How does a small helical protein grip a surface where greasy side chains sit among charged ones? That is the problem posed by this site on the SAV_6107 family HEPN domain-containing protein from Corynebacterium. Its helices and loops mix leucines with acids and bases, so covering one kind means approaching the others.

Target sequence: MSVIISATTRFVGKSGRGHDFLAKAELMLNESRKWEAQGDNASALEYAYRAGLRAAGAMVACSRIASRKRKSSNVWDQLRMIGPEGIQWADRFQKFSRTRSRVVNGIDPGVSVEVVHRLQLLVDEFIDYLLAGESLGQEAA

Starting 64-residue minibinder: SKEAEAFARRGALILLRAHLKALEDGEDPAAAVQVEFEKLAKVYSPEQLQRVLEIFAGYLKQIQ

Structure prediction before any mutation:
């Protein structure tokens, strides 16, 4: 029995490139947790933020806007171009952009572990969302 | 083929996620991966499973 593939706007991993980007996002998230365990919350935040950027890039690269010539250089704005779900994810992640920028530029000396954990959880939720939009295992039947 | 490779990479990602989640939760990663591998075996051919494991092993080498 074949399963009908959902008609979602999420990427379909026909080339495997999107899955590789998500695997790298998972590895960056793991690095974030290692840095947090060492007490380096600034590095932990940076790696979690980069994991989010990688996952967003995967979503954009697999979307209908991947080949648009006039995309913003800001990946969160690129997510918004995909549609309402992209807007919601971009808005959630962009709340961390100021925190990350202030830490990177030396305006803030560091960041709380609570902020790190909130970003790590958001990245996990995003990867779950992207994978849920795929026809997991149904293509082989 | 490119489609077969994509399918294998998806399976490897599923195993990687199981491995990393088990580490995070303080559980046995090998047991968690085995559970997910058995689910993949219901859908993936033996040749695809071999490729899944090769890709997964590559991801694990990147974990320190």
């Amino acid at each position: 029995m074949s399963v009908i593939i959902s008609a979602t706007t999420r990427f379909v991993g026909k080339s495997g490139r999107g899955h590789d980007f998500l695997a790298k996002a998972e590895l960056m998230l793991n690095e974030s947790r290692k840095w947090e365990a060492q007490g380096d919350n600034a590095s932990a935040l940076e790696y979690a933020y980069r994991a989010g950027l990688r996952a967003a890039g995967a979503m954009v690269a697999c979307s209908r806007i991947a080949s648009r010539k006039r995309k913003s250089s800001n990946v969160w704005d690129q997510l918004r171009m995909i549609g309402p779900e992209g807007i919601q994810w971009a808005d959630r992640f962009q709340k961390f952009s100021r925190t990350r920028s202030r830490v990177v530029n030396g305006i803030d000396p560091g960041v709380s572990v609570e902020v790190v954990h909130r970003l790590q959880l958001l990245v996990d939720e995003f990867i779950d969302y992207l994978l849920a939009g795929e026809s997991l295992g149904q293509e082989a039947a | 083929s490119k489609e077969a490779e994509a399918f294998a990479r998806r399976g490897a990602l599923i195993l990687l996620r199981a491995h990393l989640k088990a580490l995070e939760d303080g559980e046995d990663p090998a047991a968690a991966v085995q559970v997910e591998f058995e689910k993949l075996a219901k859908v993936y051919s033996p040749e695809q499973l071999q490729r899944v494991l090769e890709i997964f092993a590559g991801y694990l080498k990147q974990i320190q």

None of these binders has been made or tested, and every structure and binding effect is computed. Each variant is compared with the parent sequence, the best design so far.

## Variant 1: positions 17 and 59

The edits are R to E at position 17 and Y to W at position 59. Binder R17 forms salt bridges with target E26 and D128 and touches I127 and L131. Binder Y59 hydrogen-bonds to target D20 and rests against A23.

Note on this pair: predicted binding goes down. No reliable pose emerges. Placing an acid among acids is a plausible cause, but neither edit is isolated.

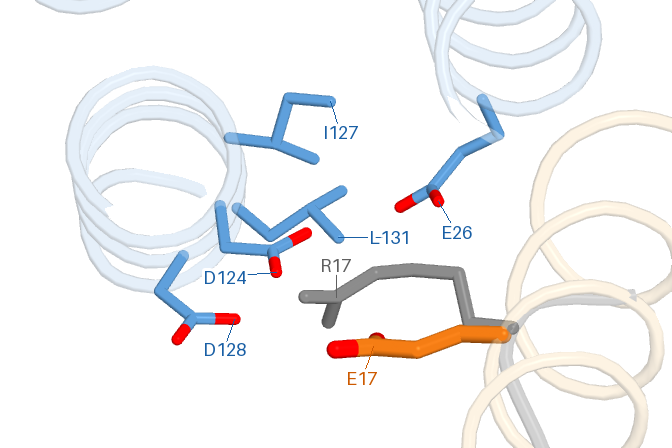
R to E at position 17, overlaid on the parent's pose near target E26 and D128, with the old side chain gray, the new orange and target residues blue. Throughout, dashed lines are the polar contacts of just the one model drawn; the text follows the consensus of the predictions, so the two can differ.

## Variant 2: position 59

Y to K at position 59 replaces the ring beside target D20 and A23. Assuming the binder acquires this edit, the complex is expected to be far less stable. Its geometry is uncertain, but a flexible, charged chain may substitute poorly for a ring here.

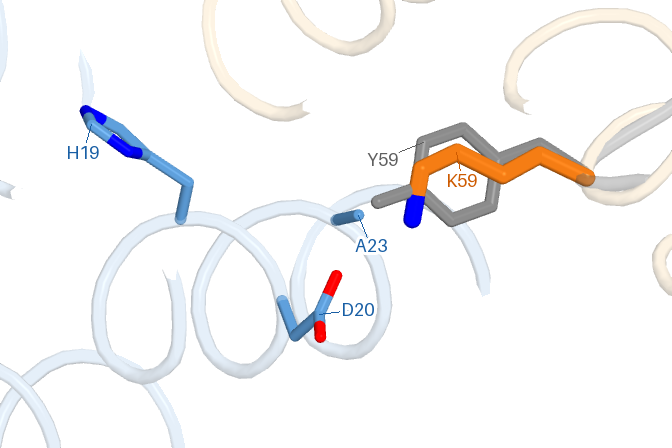
Y to K at position 59, overlaid on the parent's pose near target D20 and A23.

## Variant 3: position 13

L to H at position 13 changes a residue nestled among target H19, L22, A23 and L131. The edit spares predicted affinity. Histidine keeps those neighbors and hydrogen-bonds to target H19 and E26, perhaps offsetting the cost of burying a polar ring. The parent keeps leucine.

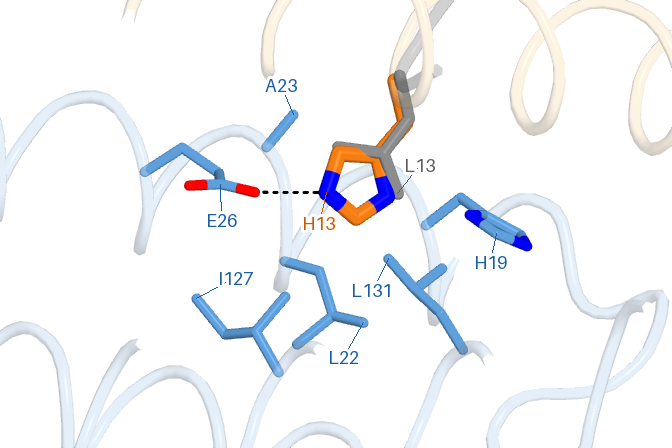
L to H at position 13, with target H19, L22, A23, E26 and L131.

## Variant 4: positions 10 and 43

R to S at position 10 comes with V to N at position 43. Binder R10 touches target H19 and pairs with E134, while binder V43 has no steady contact.

Note on these edits: modelled binding goes down. The pose is unresolved. Either losing the salt bridge or unsettling the binder's second helix could be responsible.

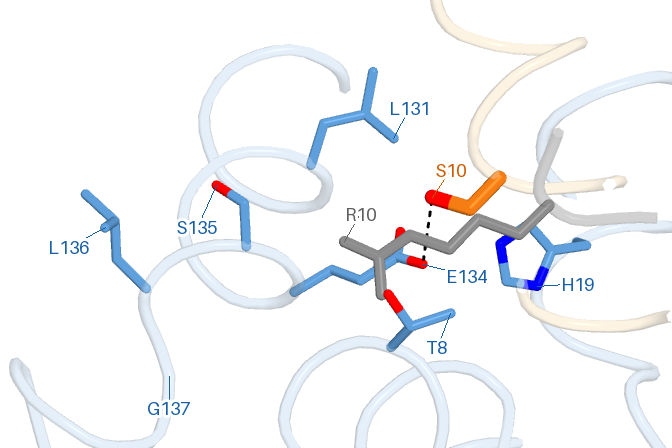
R to S at position 10, with target H19, L131 and E134.

## Variant 5: positions 6 and 63

Here A to Y at position 6 joins I to E at position 63. The alanine touches target S15, and the isoleucine target L27. With both edits, the complex is predicted to be less stable. Without a trustworthy pose, crowding by tyrosine and charge beside a leucine remain guesses.

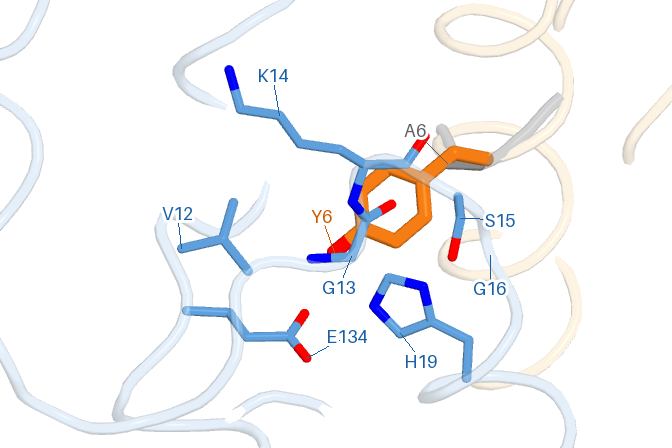
A to Y at position 6, overlaid on the parent's pose near target S15 and G16.

## Variant 6: positions 3 and 64

E to D at position 3 and Q to A at position 64 alter residues with no lasting target contact. The edits leave computed affinity about the same and are not kept. Binder D3 only grazes target K14, and binder A64 target K34, suggesting both are peripheral.

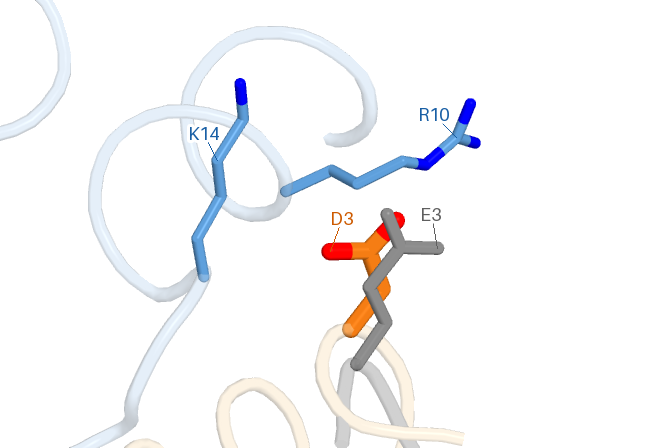
E to D at position 3, with target R10 and K14.

## Variant 7: position 6

A to H at position 6 enlarges the side chain facing target S15. Note on this edit: predicted binding goes down. The binder cannot be placed with confidence, though the target's loop may leave too little room for a ring.

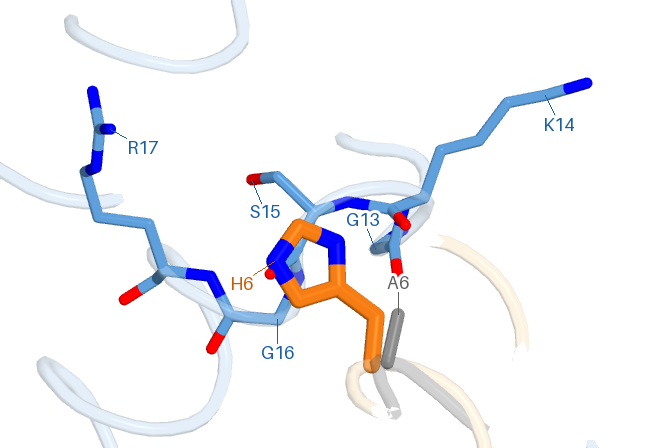
A to H at position 6, overlaid on the parent's pose near target K14, S15 and G16.

## Variant 8: position 64

Q to I at position 64 changes the binder's last residue, which has no regular partner. Assuming this swap, the modelled complex is about as stable as before. Isoleucine merely brushes target K34, probably burying little surface, and is not carried forward.

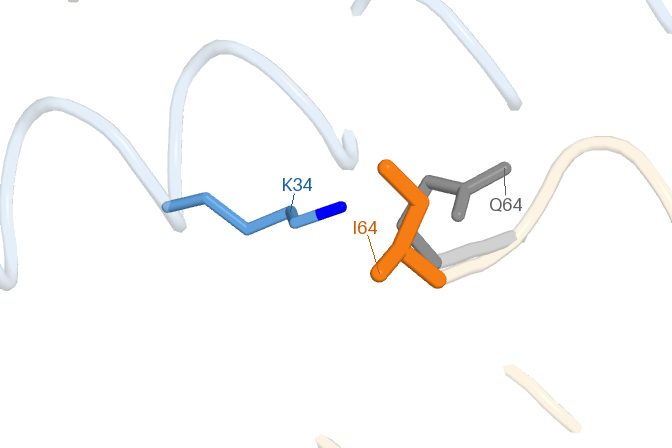
Q to I at position 64, with target K34.

## Variant 9: positions 3 and 63

E to W at position 3 accompanies I to Y at position 63. Only the isoleucine has a steady partner, target L27. The edits compromise predicted affinity. No dependable pose results, and either bulky ring might be at fault.

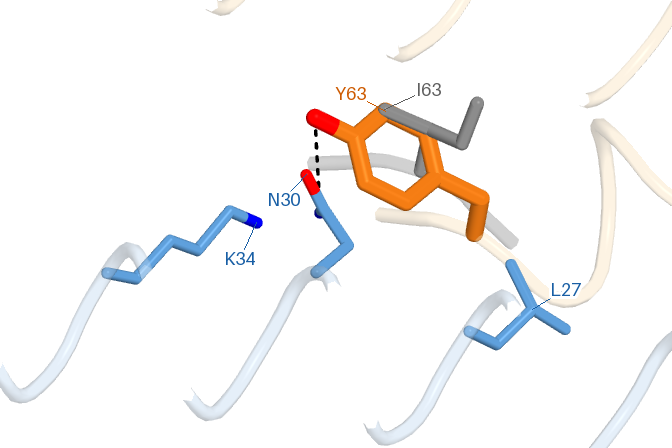
I to Y at position 63, with target L27, N30 and K34.

## Variant 10: position 6

A to R at position 6 swaps the methyl group against target S15 for a long, positive chain. Note on this edit: computed binding goes down. The pose is again uncertain, but limited space would fit the results for arginine, histidine and tyrosine alike.

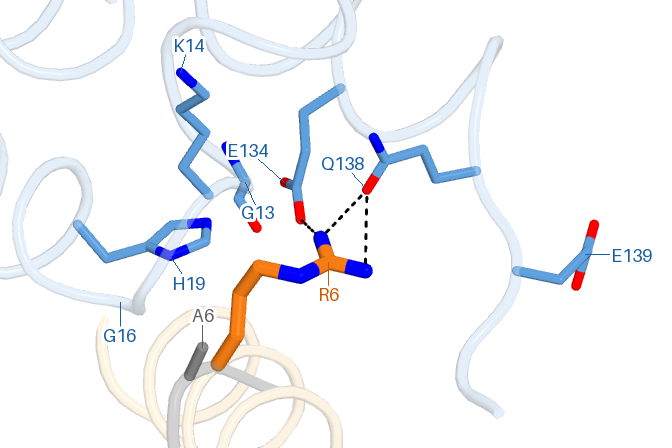
A to R at position 6, with target G16, H19 and E134.

## Variant 11: position 24

E to K at position 24 reverses a charge. Binder E24 forms a salt bridge with target R33 and also lies near the target's acidic D124.

Assuming the binder acquires lysine, the complex is predicted to be far more stable, and this becomes the parent sequence. Binder K24 still leans on target R33, without the salt bridge. Removing repulsion from target D124, on a generally acidic surface, probably outweighs the lost pairing.

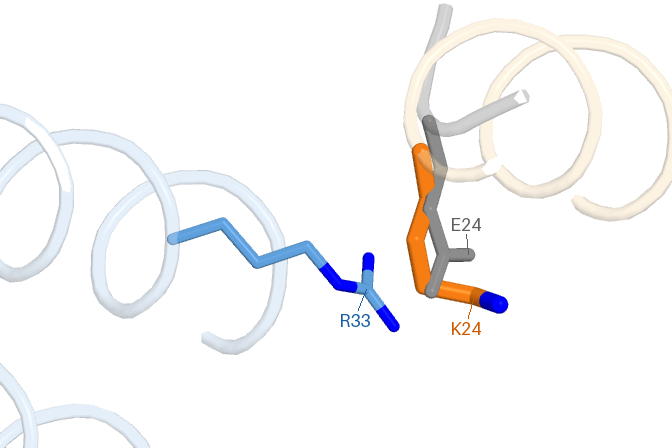
E to K at position 24, with target R33.

## Variant 12: positions 7 and 17

F to Y at position 7 comes with R to D at position 17. Binder F7 has no steady contact. Binder R17 now pairs with target E26, D124 and D128, and hydrogen-bonds to the D124 backbone.

The edits severely compromise predicted affinity. The tyrosine stays off the target, while the aspartate sits near target E26 and D128, and binder K24 comes close to the like charge of target R33. Trading attraction for repulsion at position 17 is the likeliest cause, though it is not isolated.

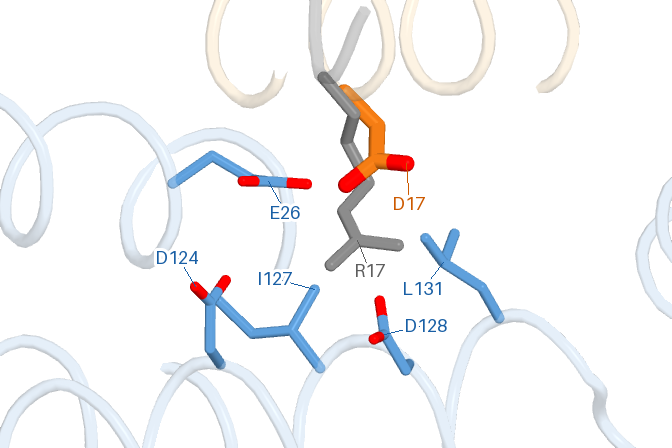
R to D at position 17, with target E26, D124 and D128.

## Variant 13: positions 17 and 63

R to M at position 17 removes the charge facing those same acids. I to V at position 63 shortens a residue that touches target L27 and hydrogen-bonds through its backbone to target K34.

Note on this pair: modelled binding goes down. Methionine touches target E26 and L131 but forms no salt bridges, and valine hardly reaches target L27 and N30. Both losses may contribute.

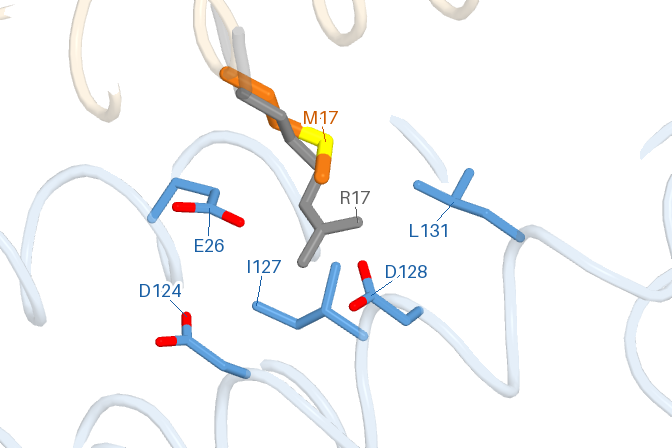
R to M at position 17, with target E26, D124, D128 and L131.

## Variant 14: position 14

I to V at position 14 trims a residue without persistent target contact. With valine, the complex is expected to be about as stable as before. It also stays off the interface, which likely explains the tie. The parent keeps isoleucine.

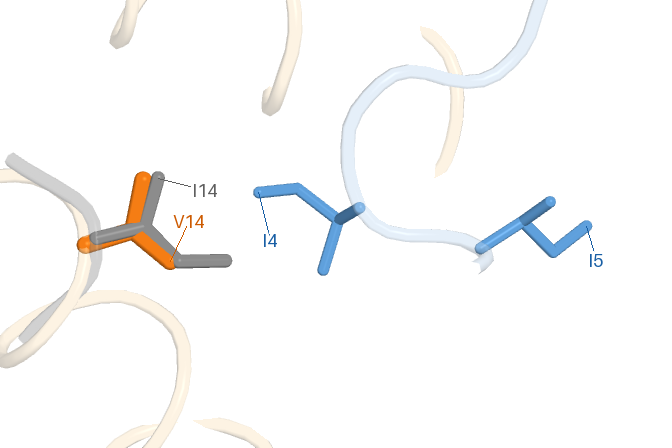
I to V at position 14, with target I4 and I5.

## Variant 15: positions 9 and 59

The edits are R to K at position 9 and Y to H at position 59. In the current parent, R9 pairs with target D20, and Y59 touches only target A23.

The edits boost predicted affinity, and both enter the parent sequence. Lysine keeps the salt bridge and adds contact with target G16 and H19, while binder K2 reaches target S15. Histidine just skims target A23 and L27. A closer fit along the target's loop may explain the gain, but neither edit can take sole credit.

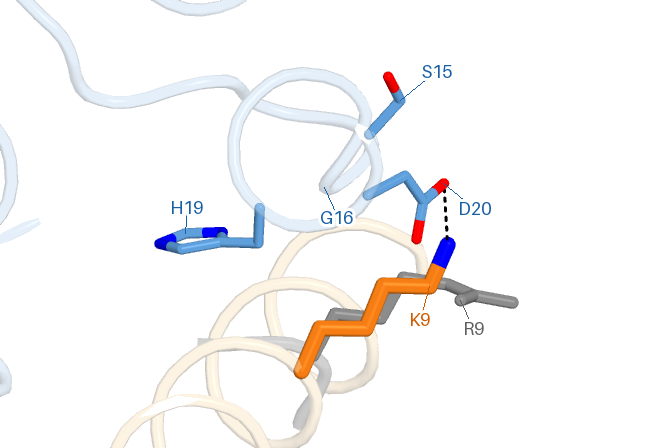
R to K at position 9, with target S15, G16, H19 and D20.

## Variant 16: position 42

K to E at position 42 reverses a second-helix charge with no steady target partner. Note on this edit: predicted binding goes down.

Glutamate has no partner either. Binder K2 loses target S15, while binder L13 gains target H19 and binder R17 hydrogen-bonds to the target's D124 backbone. These mixed shifts do not explain the drop, although longer-range repulsion from the acidic site might.

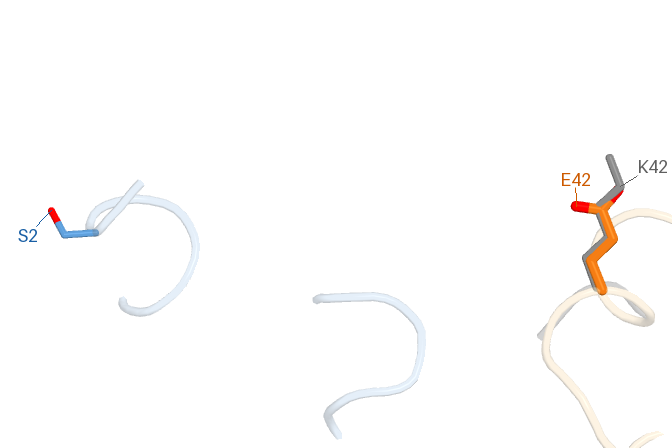
K to E at position 42, with target S2.

## Variant 17: position 44

Y to L at position 44 changes a loop residue outside the interface. The edit spares computed affinity and is not kept. Leucine also lacks steady contact. Elsewhere, binder R10 gains a hydrogen bond to the target's E134 backbone, binder I63 meets target L27, and binder K2 leaves target S15, changes that may cancel.

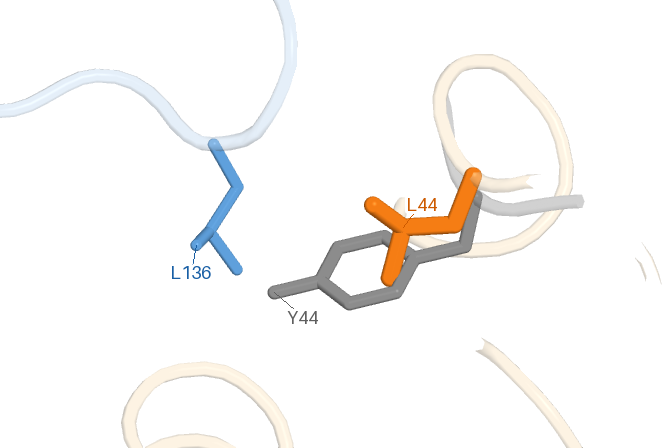
Y to L at position 44, with target L136.

## What the target wants

The best design overall is variant 15, which carries K9, K24 and H59 and is predicted to bind far better than the start.

Final sequence: SKEAEAFAKRGALILLRAHLKALKDGEDPAAAVQVEFEKLAKVYSPEQLQRVLEIFAGHLKQIQ

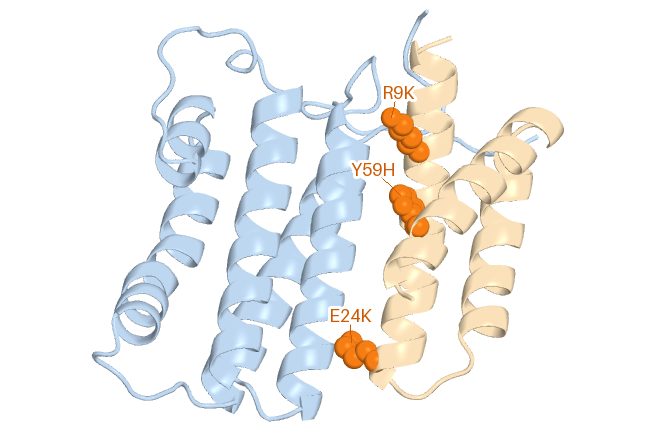
The final complex, with the target pale blue, the binder pale orange and side chains that differ from the start as orange spheres.

The predictions favor an interface carried by the binder's first helix, with positive side chains facing the target's acids. Binder K9 pairs with target D20, binder R10 with target E134, and binder R17 with target E26, D124 and D128. At binder position 24, lysine is strongly favored over glutamate, even at the price of a salt bridge.

Between these charges, binder L13, L16 and L20 cover the target's L22, A23, E26, L27, N30 and L131, with histidine tolerated at position 13. On the third helix, binder Q62 touches target L27, and the backbone of binder I63 reaches target K34. Isoleucine is the safer choice there, though its replacements all come paired with other edits.

The predictions also favor a small residue at binder position 6 and a ring at 59, with histidine doing well alongside K9. They argue against lysine at 59, against acids at 24 or 42 and, on the evidence of paired edits, against giving up the positive charge at 17.